# Reshaping a nanobody against a ubiquinol-cytochrome C chaperone

Target, ubiquinol-cytochrome C chaperone from Rhodospirillaceae: MPLPFFQRRRRYEDAAHALYGLLVAKARDGAFYERLGVPDTLDGRYDMIIIHVALLLRRLSLVSPGAPTDRKSPGARLAQEVFDLMFKDMDRNLREMGVSDYKLGKEIKKMARAFYGRAMAYEAGLRDGSLETSLRETVYRTVEADPAQVAGLAAYMRREALSLSKISEDRLFAGGLAFGPVVSADPDPAVAPAFASPPKEA

Starting nanobody, numbered sequentially: EVQLVESGGGLVQAGGSLRLSCVASGITGNLDFMAWYRQPPGNERDWVATIMLRLTLYADSVKGRFTVSRDNAKNTLYLQMNSLEPEDTATYYCWDPDRNIWGQGTLVTVSS

Predicted structure:
Amino acid sequence: MPLPFFQRRRRYEDAAHALYGLLVAKARDGAFYERLGVPDTLDGRYDMIIIHVALLLRRLSLVSPGAPTDRKSPGARLAQEVFDLMFKDMDRNLREMGVSDYKLGKEIKKMARAFYGRAMAYEAGLRDGSLETSLRETVYRTVEADPAQVAGLAAYMRREALSLSKISEDRLFAGGLAFGPVVSADPDPAVAPAFASPPKEA
Amino acid sequence: EVQLVESGGGLVQAGGSLRLSCVASGITGNLDFMAWYRQPPGNERDWVATIMLRLTLYADSVKGRFTVSRDNAKNTLYLQMNSLEPEDTATYYCWDPDRNIWGQGTLVTVSS
Repeated sequence: MPLPFFQRRRRYEDAAHALYGLLVAKARDGAFYERLGVPDTLDGRYDMIIIHVALLLRRLSLVSPGAPTDRKSPGARLAQEVFDLMFKDMDRNLREMGVSDYKLGKEIKKMARAFYGRAMAYEAGLRDGSLETSLRETVYRTVEADPAQVAGLAAYMRREALSLSKISEDRLFAGGLAFGPVVSADPDPAVAPAFASPPKEA
Repeated sequence: EVQLVESGGGLVQAGGSLRLSCVASGITGNLDFMAWYRQPPGNERDWVATIMLRLTLYADSVKGRFTVSRDNAKNTLYLQMNSLEPEDTATYYCWDPDRNIWGQGTLVTVSS
């Protein structure tokens, strides 16, 4: 193995840890659950991580190719590191919940299959406008979500996909990104039954 | 009718190489999300590699040895397998997660 790859590997690892940390922090934003009605369950929390990883991987797919002699593009290298971190994080969380080693492999494979299905659905939805249908069948599969809540999450995803497309490659490989506020697309969204904004004092 | 058909499997010595193909017939879209899985004898299917848009992702056990690629004009997904080890012995399947369809598989046997 060539010695110069050590410095490039450390760069990708550092960037991936920073990016993954930022997206997990955003996925924990309470507004997804309290205002957009994402179920506040283990599955719902994973759904939000998966959404943000999928958005990031979509952006990384647009990174310019590397040198013609490189086996992998820089975008693919960074994506692999982020992807590996997601599964390491899932493995750790399942172990902390007491999932046995026997069941752990099955749960990880199930989550990987779910991730690819969701990433595909979100990509198609971002292209053809069917994102709300996909979100209802994934994120909101166990609840009767308010259509305004589903539309709100879809609008968030469309906005962030566009915003990510504008982040420079240099910033991404330095581990930098930022996500905007969860509910900013419509100042007057439909009121959700569970935690609607309180009415003004009557 | 939508079908995935794998080919290119066979018997190979350890250290050898094989190239697997997966032809997607009856599909009228791009192969934007496709995956390779393998099922070792007596075991469950394990994920091997994924194409996701322009990204390629690999299981830790095959990184640096396997390369996934596609040819959208031919509706074909490829898996180039180098430096094969006996632990790579399995039936290899391609998977289309959007349609949730699997191919019938192609057997790869790696001998010492």

All structures and changes in binding here come from computation, not experiment.

## The CDR2 loop

What does I to N at position 51 do, where isoleucine has no lasting target contact? It comes out behind the starting design in the prediction. No reliable pose emerges, and contacts do not explain the loss.

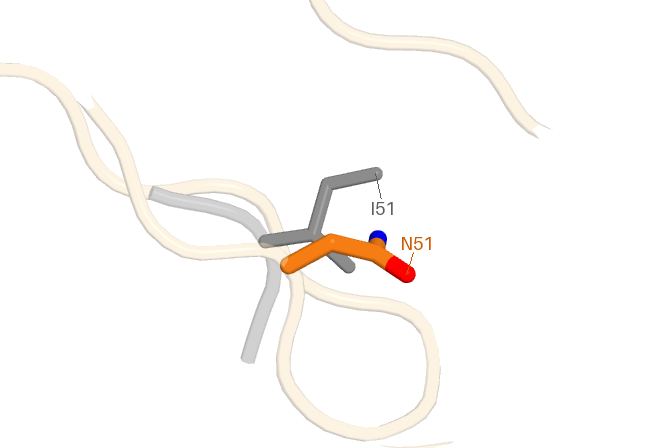
I to N at position 51, with the old side chain gray and the new orange; target residues, blue in close-ups, are too distant to appear. Only one of the repeated predictions is pictured each time, with dashes for its possible hydrogen bonds; the text counts only contacts that most of the models share.

How about L to G at position 55, where leucine lies against target L57, L60, S61, G75, A76 and A79? This is a predicted loss. The binder cannot be placed confidently, probably because glycine leaves that largely nonpolar patch uncovered.

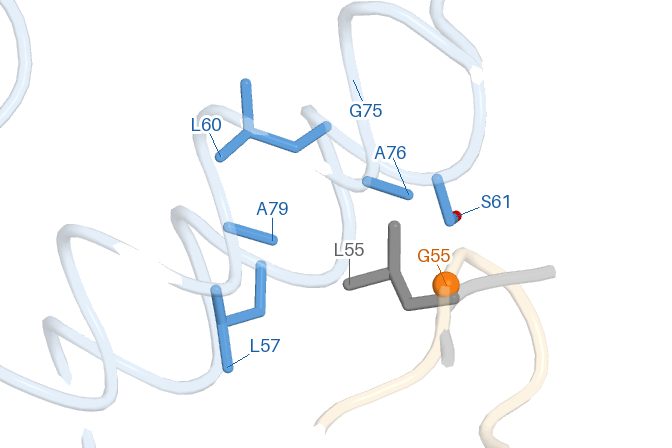
L to G at position 55, overlaid on the earlier pose near target L57, L60, S61 and A76.

What follows from T to M at position 50, against target Y116, with R to G at position 54, which grazes target S61 and L62? The pair comes out ahead in the prediction and becomes the incumbent, the design that later mutations build on. Methionine still meets Y116, while glycine makes no steady contact. The longer nonpolar side chain may suit the aromatic ring, but either mutation could be responsible.

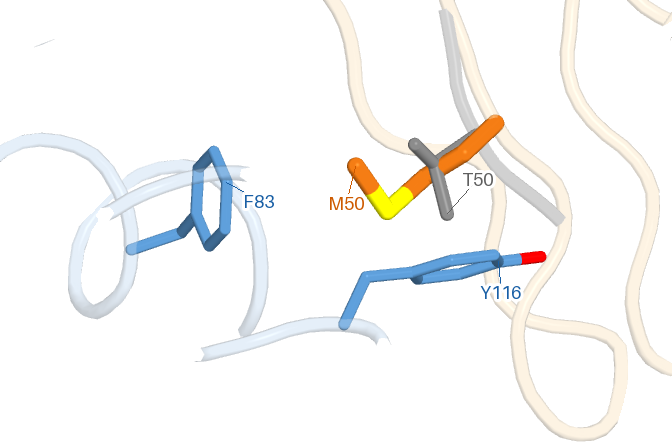
T to M at position 50, beside target F83 and Y116.

Does I to V at position 51, now brushing target Y116, matter? The prediction is about level, so the incumbent stays. Valine brushes the same residue, and binder M52 gains target A119. Isoleucine's extra carbon seems to contribute little.

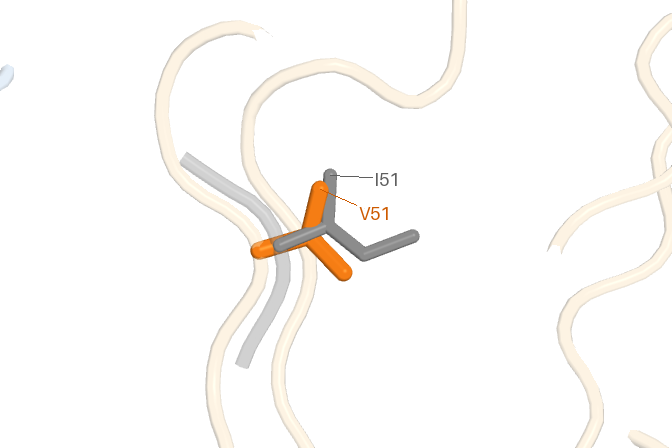
I to V at position 51, with no target residue near enough to draw.

What if M to T at position 50, on target Y116, joins L to G at position 53, on target R58 and E123? A large predicted loss results. No dependable pose remains; both mutations remove nonpolar surface, so both may contribute.

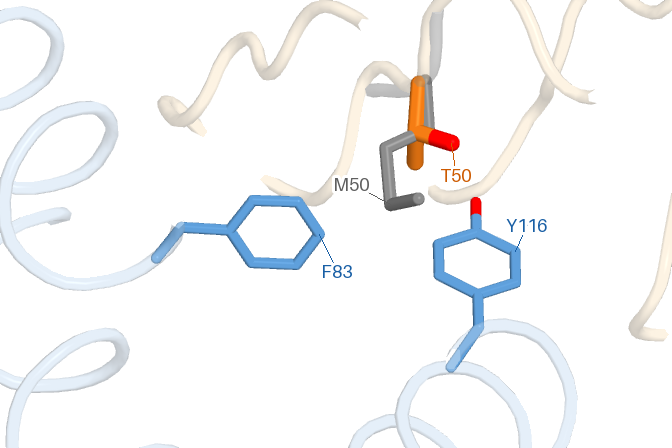
M to T at position 50, overlaid on the earlier pose beside target F83 and Y116.

## CDR1, CDR2 and their surroundings

How do F to E at position 33, L to Y at position 53 and T to S at position 56 fare? On the target, phenylalanine covers M120 and E123, leucine meets R58 and E123, and threonine skims K72 and Q80. The trio comes out behind in the prediction. Glutamate keeps only M120, serine skims Q80, and tyrosine adds target L57 and S61. Binder E44 gains a salt bridge to target R113, but placing glutamate near the acidic E123 may cost more.

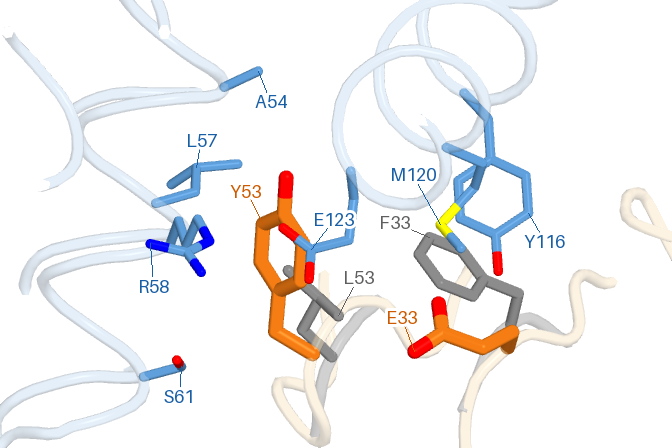
L to Y at position 53 and F to E at position 33, near target L57, R58, M120 and E123.

What about L to S at position 55, on the target patch around L60 and A76, plus Y to F at position 58, which has a backbone hydrogen bond with target Q80? They come out far behind in the prediction, with no trustworthy pose. Phenylalanine can make the same backbone bond, so suspicion falls on the small, polar serine.

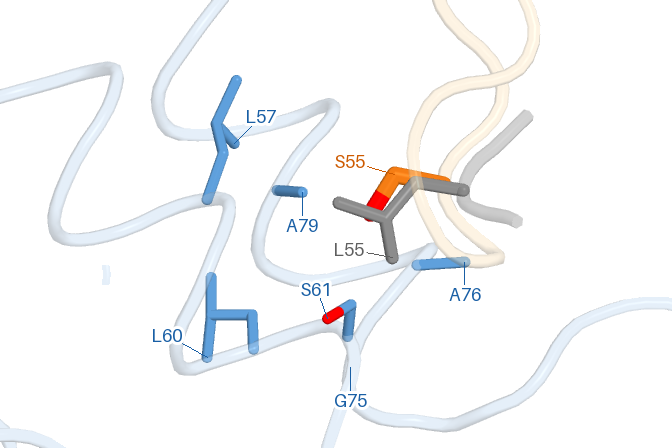
L to S at position 55, among target L57, L60, S61 and A76.

And F to V at position 33 with L to V at position 53, replacing residues that together touch target R58, M120 and E123? The predicted loss is large. Placement becomes uncertain, perhaps because valines are too short to reach these helices.

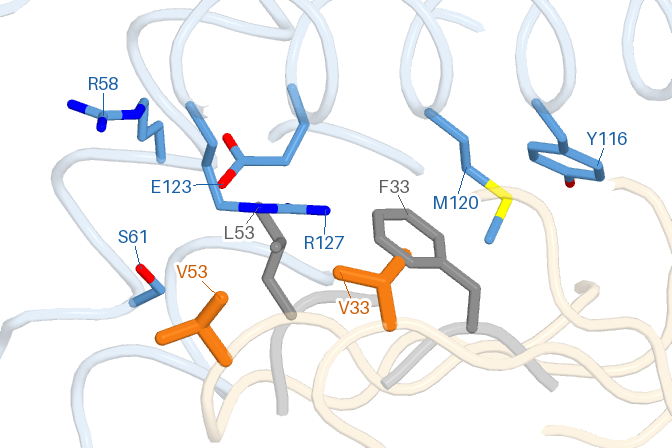
F to V at position 33 and L to V at position 53, near target R58, M120 and E123.

What happens with M to D at position 50, which rests on target Y116? Alone, it brings a large predicted loss and no convincing pose. Burying a charge against an aromatic surface is probably costly.

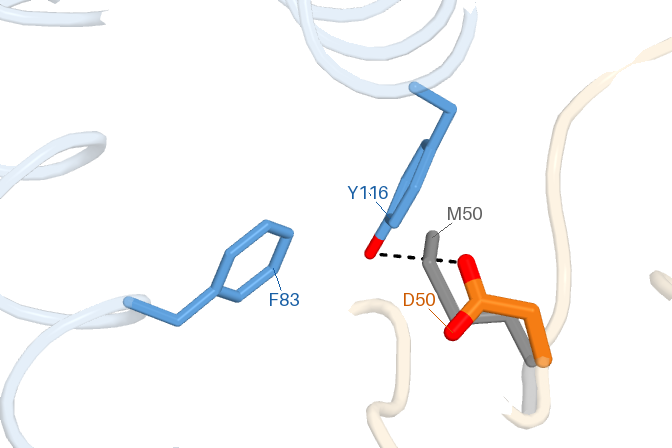
M to D at position 50, facing target F83 and Y116.

How does M to T at position 50, again on target Y116, combine with D to A at position 98, lightly touching target M120? The pair falls far behind in the prediction, without a settled pose. Both rounds that restore threonine lose heavily, which suggests methionine matters, though neither isolates it.

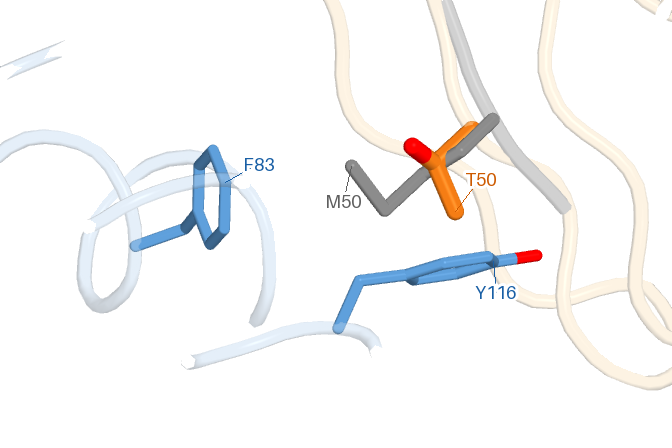
M to T at position 50, superimposed on the earlier pose with target F83 and Y116.

What comes of F to W at position 33, where phenylalanine contacts target M120 and E123? A large predicted gain makes this the incumbent. Tryptophan keeps both contacts and adds target Y116 and A119, while binder M52 also reaches A119. The broader ring probably covers this helix face more completely.

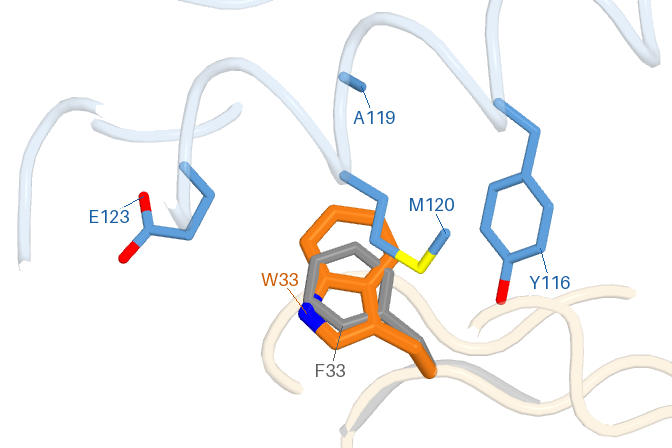
F to W at position 33, against target Y116, A119, M120 and E123.

## CDR3 alongside the other loops

What do M to W at position 34, L to E at position 55 and P to Q at position 97 do together? On the target, methionine has a backbone hydrogen bond with Y116, leucine covers the L60 patch, and proline touches Y116 and M120. The variant comes out far behind in the prediction and cannot be docked reliably. Polar groups on nonpolar surfaces could explain this, as could crowding by tryptophan.

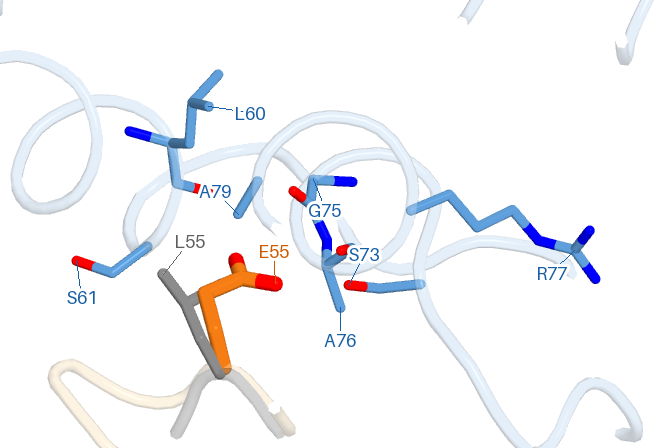
L to E at position 55, overlaid on the earlier pose near target L60, S61 and A76.

How about I to D at position 51, Y to L at position 58 and D to R at position 98? The first two have backbone hydrogen bonds with target Y116 and Q80, respectively; the third touches target M120. This round gives a large predicted loss. In a different pose, both bonds vanish, while arginine forms a salt bridge to target E123 and hydrogen bonds with target S61 and R127. These apparently cannot replace the earlier fit.

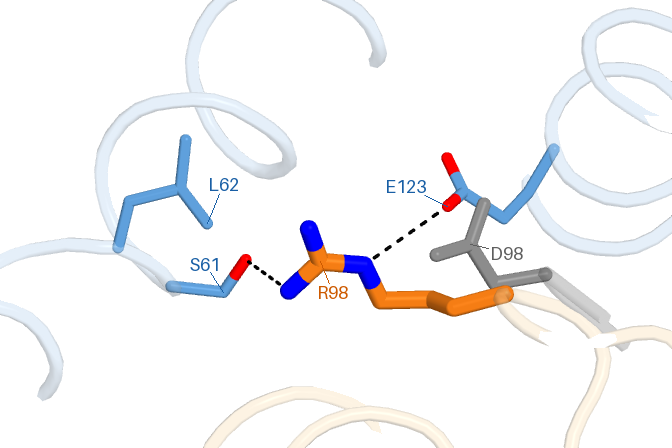
D to R at position 98 near target S61, L62 and E123, with the old binder overlaid on the new pose.

Where do T to I at position 56, Y to N at position 58 and W to M at position 95 lead? On the target, threonine grazes K72, A76 and Q80, tyrosine has its backbone bond with Q80, and tryptophan lies against R113 and Y116. The design lands far behind in the prediction. The pose shifts, isoleucine takes up a backbone bond with Q80, and the other two lose steady contact. Removing the aromatic rings may undermine the packing.

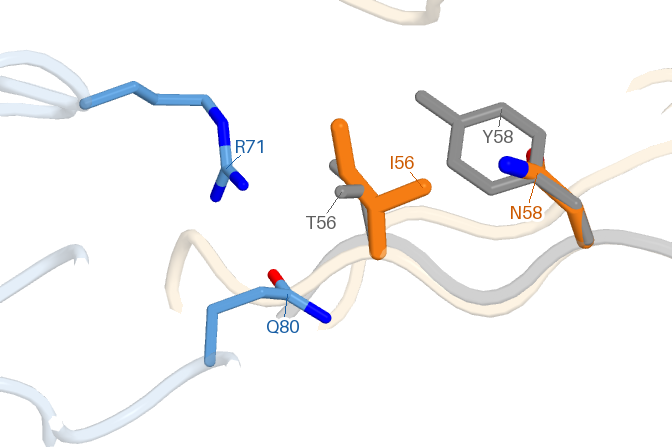
T to I at position 56 and Y to N at position 58 near target R71 and Q80, with the old binder overlaid on the new pose.

What of L to D at position 55, L to T at position 57 and P to E at position 97? The old residues respectively meet the target's L60 patch, its A79, Q80 and F83, and its Y116 and M120. A large predicted loss follows, with no credible pose. Charged and polar replacements probably suit these mostly nonpolar surfaces poorly.

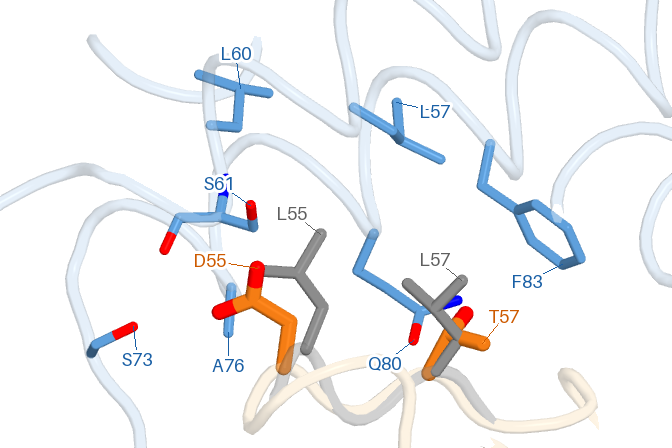
L to D at position 55 and L to T at position 57, overlaid on the earlier pose near target L60, Q80 and F83.

What is the effect of G to S at position 29, which lacks steady contact, with I to N at position 51, backbone-bonded to target Y116? The prediction is essentially unchanged, and the incumbent stays. Serine remains uninvolved, and asparagine keeps the bond, which needs no particular side chain. Its earlier predicted loss may therefore depend on the surrounding sequence.

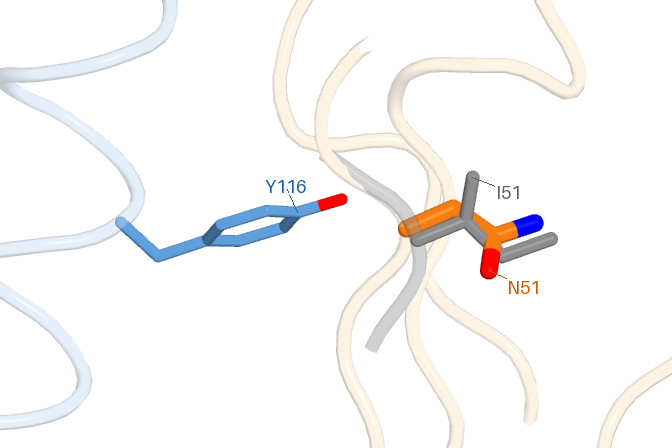
I to N at position 51, beside target Y116.

How do L to F at position 53, Y to W at position 58 and P to V at position 97 fare? On the target, leucine touches R58 and E123, tyrosine has the Q80 backbone bond, and proline meets Y116 and M120. They come out ahead in the prediction, forming the new incumbent. Phenylalanine adds target A54 and L57, the other two keep their partners, and binder M52 trades target L57 and A119 for Y116. Fuller packing by phenylalanine is plausible, but no variant isolates it.

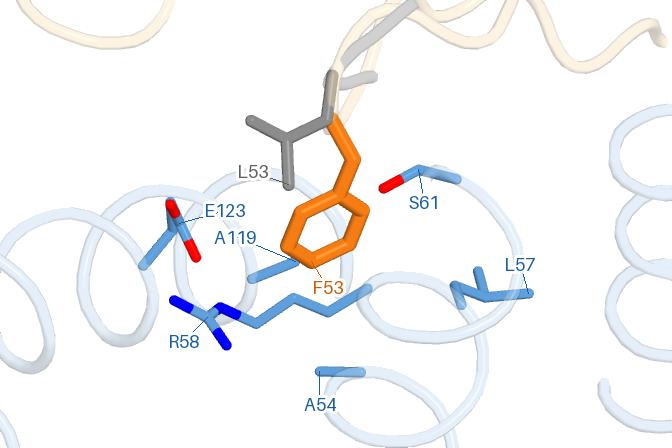
L to F at position 53, among target A54, L57, R58 and E123.

What about M to I at position 50, on target F83, A112 and Y116, with V to R at position 97, on target Y116 and M120? The predicted loss is large. Isoleucine loses A112, while arginine keeps valine's partners. Shorter reach or a charge on nonpolar surface could be responsible.

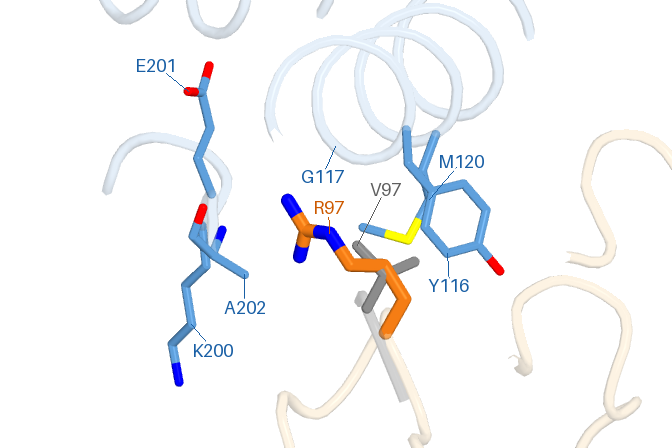
V to R at position 97, near target Y116, G117 and M120.

## The whole interface

The best design, far ahead of the start in the prediction: EVQLVESGGGLVQAGGSLRLSCVASGITGNLDWMAWYRQPPGNERDWVAMIMFGLTLWADSVKGRFTVSRDNAKNTLYLQMNSLEPEDTATYYCWDVDRNIWGQGTLVTVSS

It carries the new residues W33, M50, F53, G54, W58 and V97.

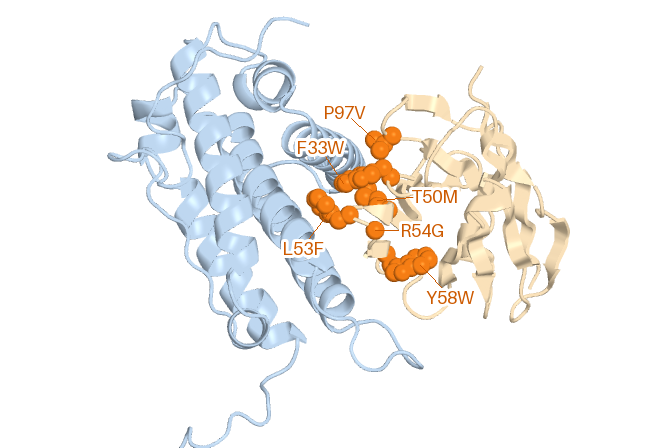
The final complex, with the target pale blue, the binder pale orange and mutated side chains as orange spheres.

The predictions favor broad nonpolar coverage of the target helix bearing Y116 and M120. Binder W33 has the clearest support, joined by flexible M50, aromatic W95 and compact V97. On the neighboring helices, they favor leucines at binder positions 55 and 57 and, less certainly, phenylalanine at 53. Binder positions 34, 51 and 58 provide backbone hydrogen bonds, and binder K63 pairs with target D84.

They disfavor aspartate at binder position 50 and glycine at 55. Judging from combined mutations, they also discourage shrinking 33, 53 or 95 and putting polar or charged side chains at 33, 55 or 97.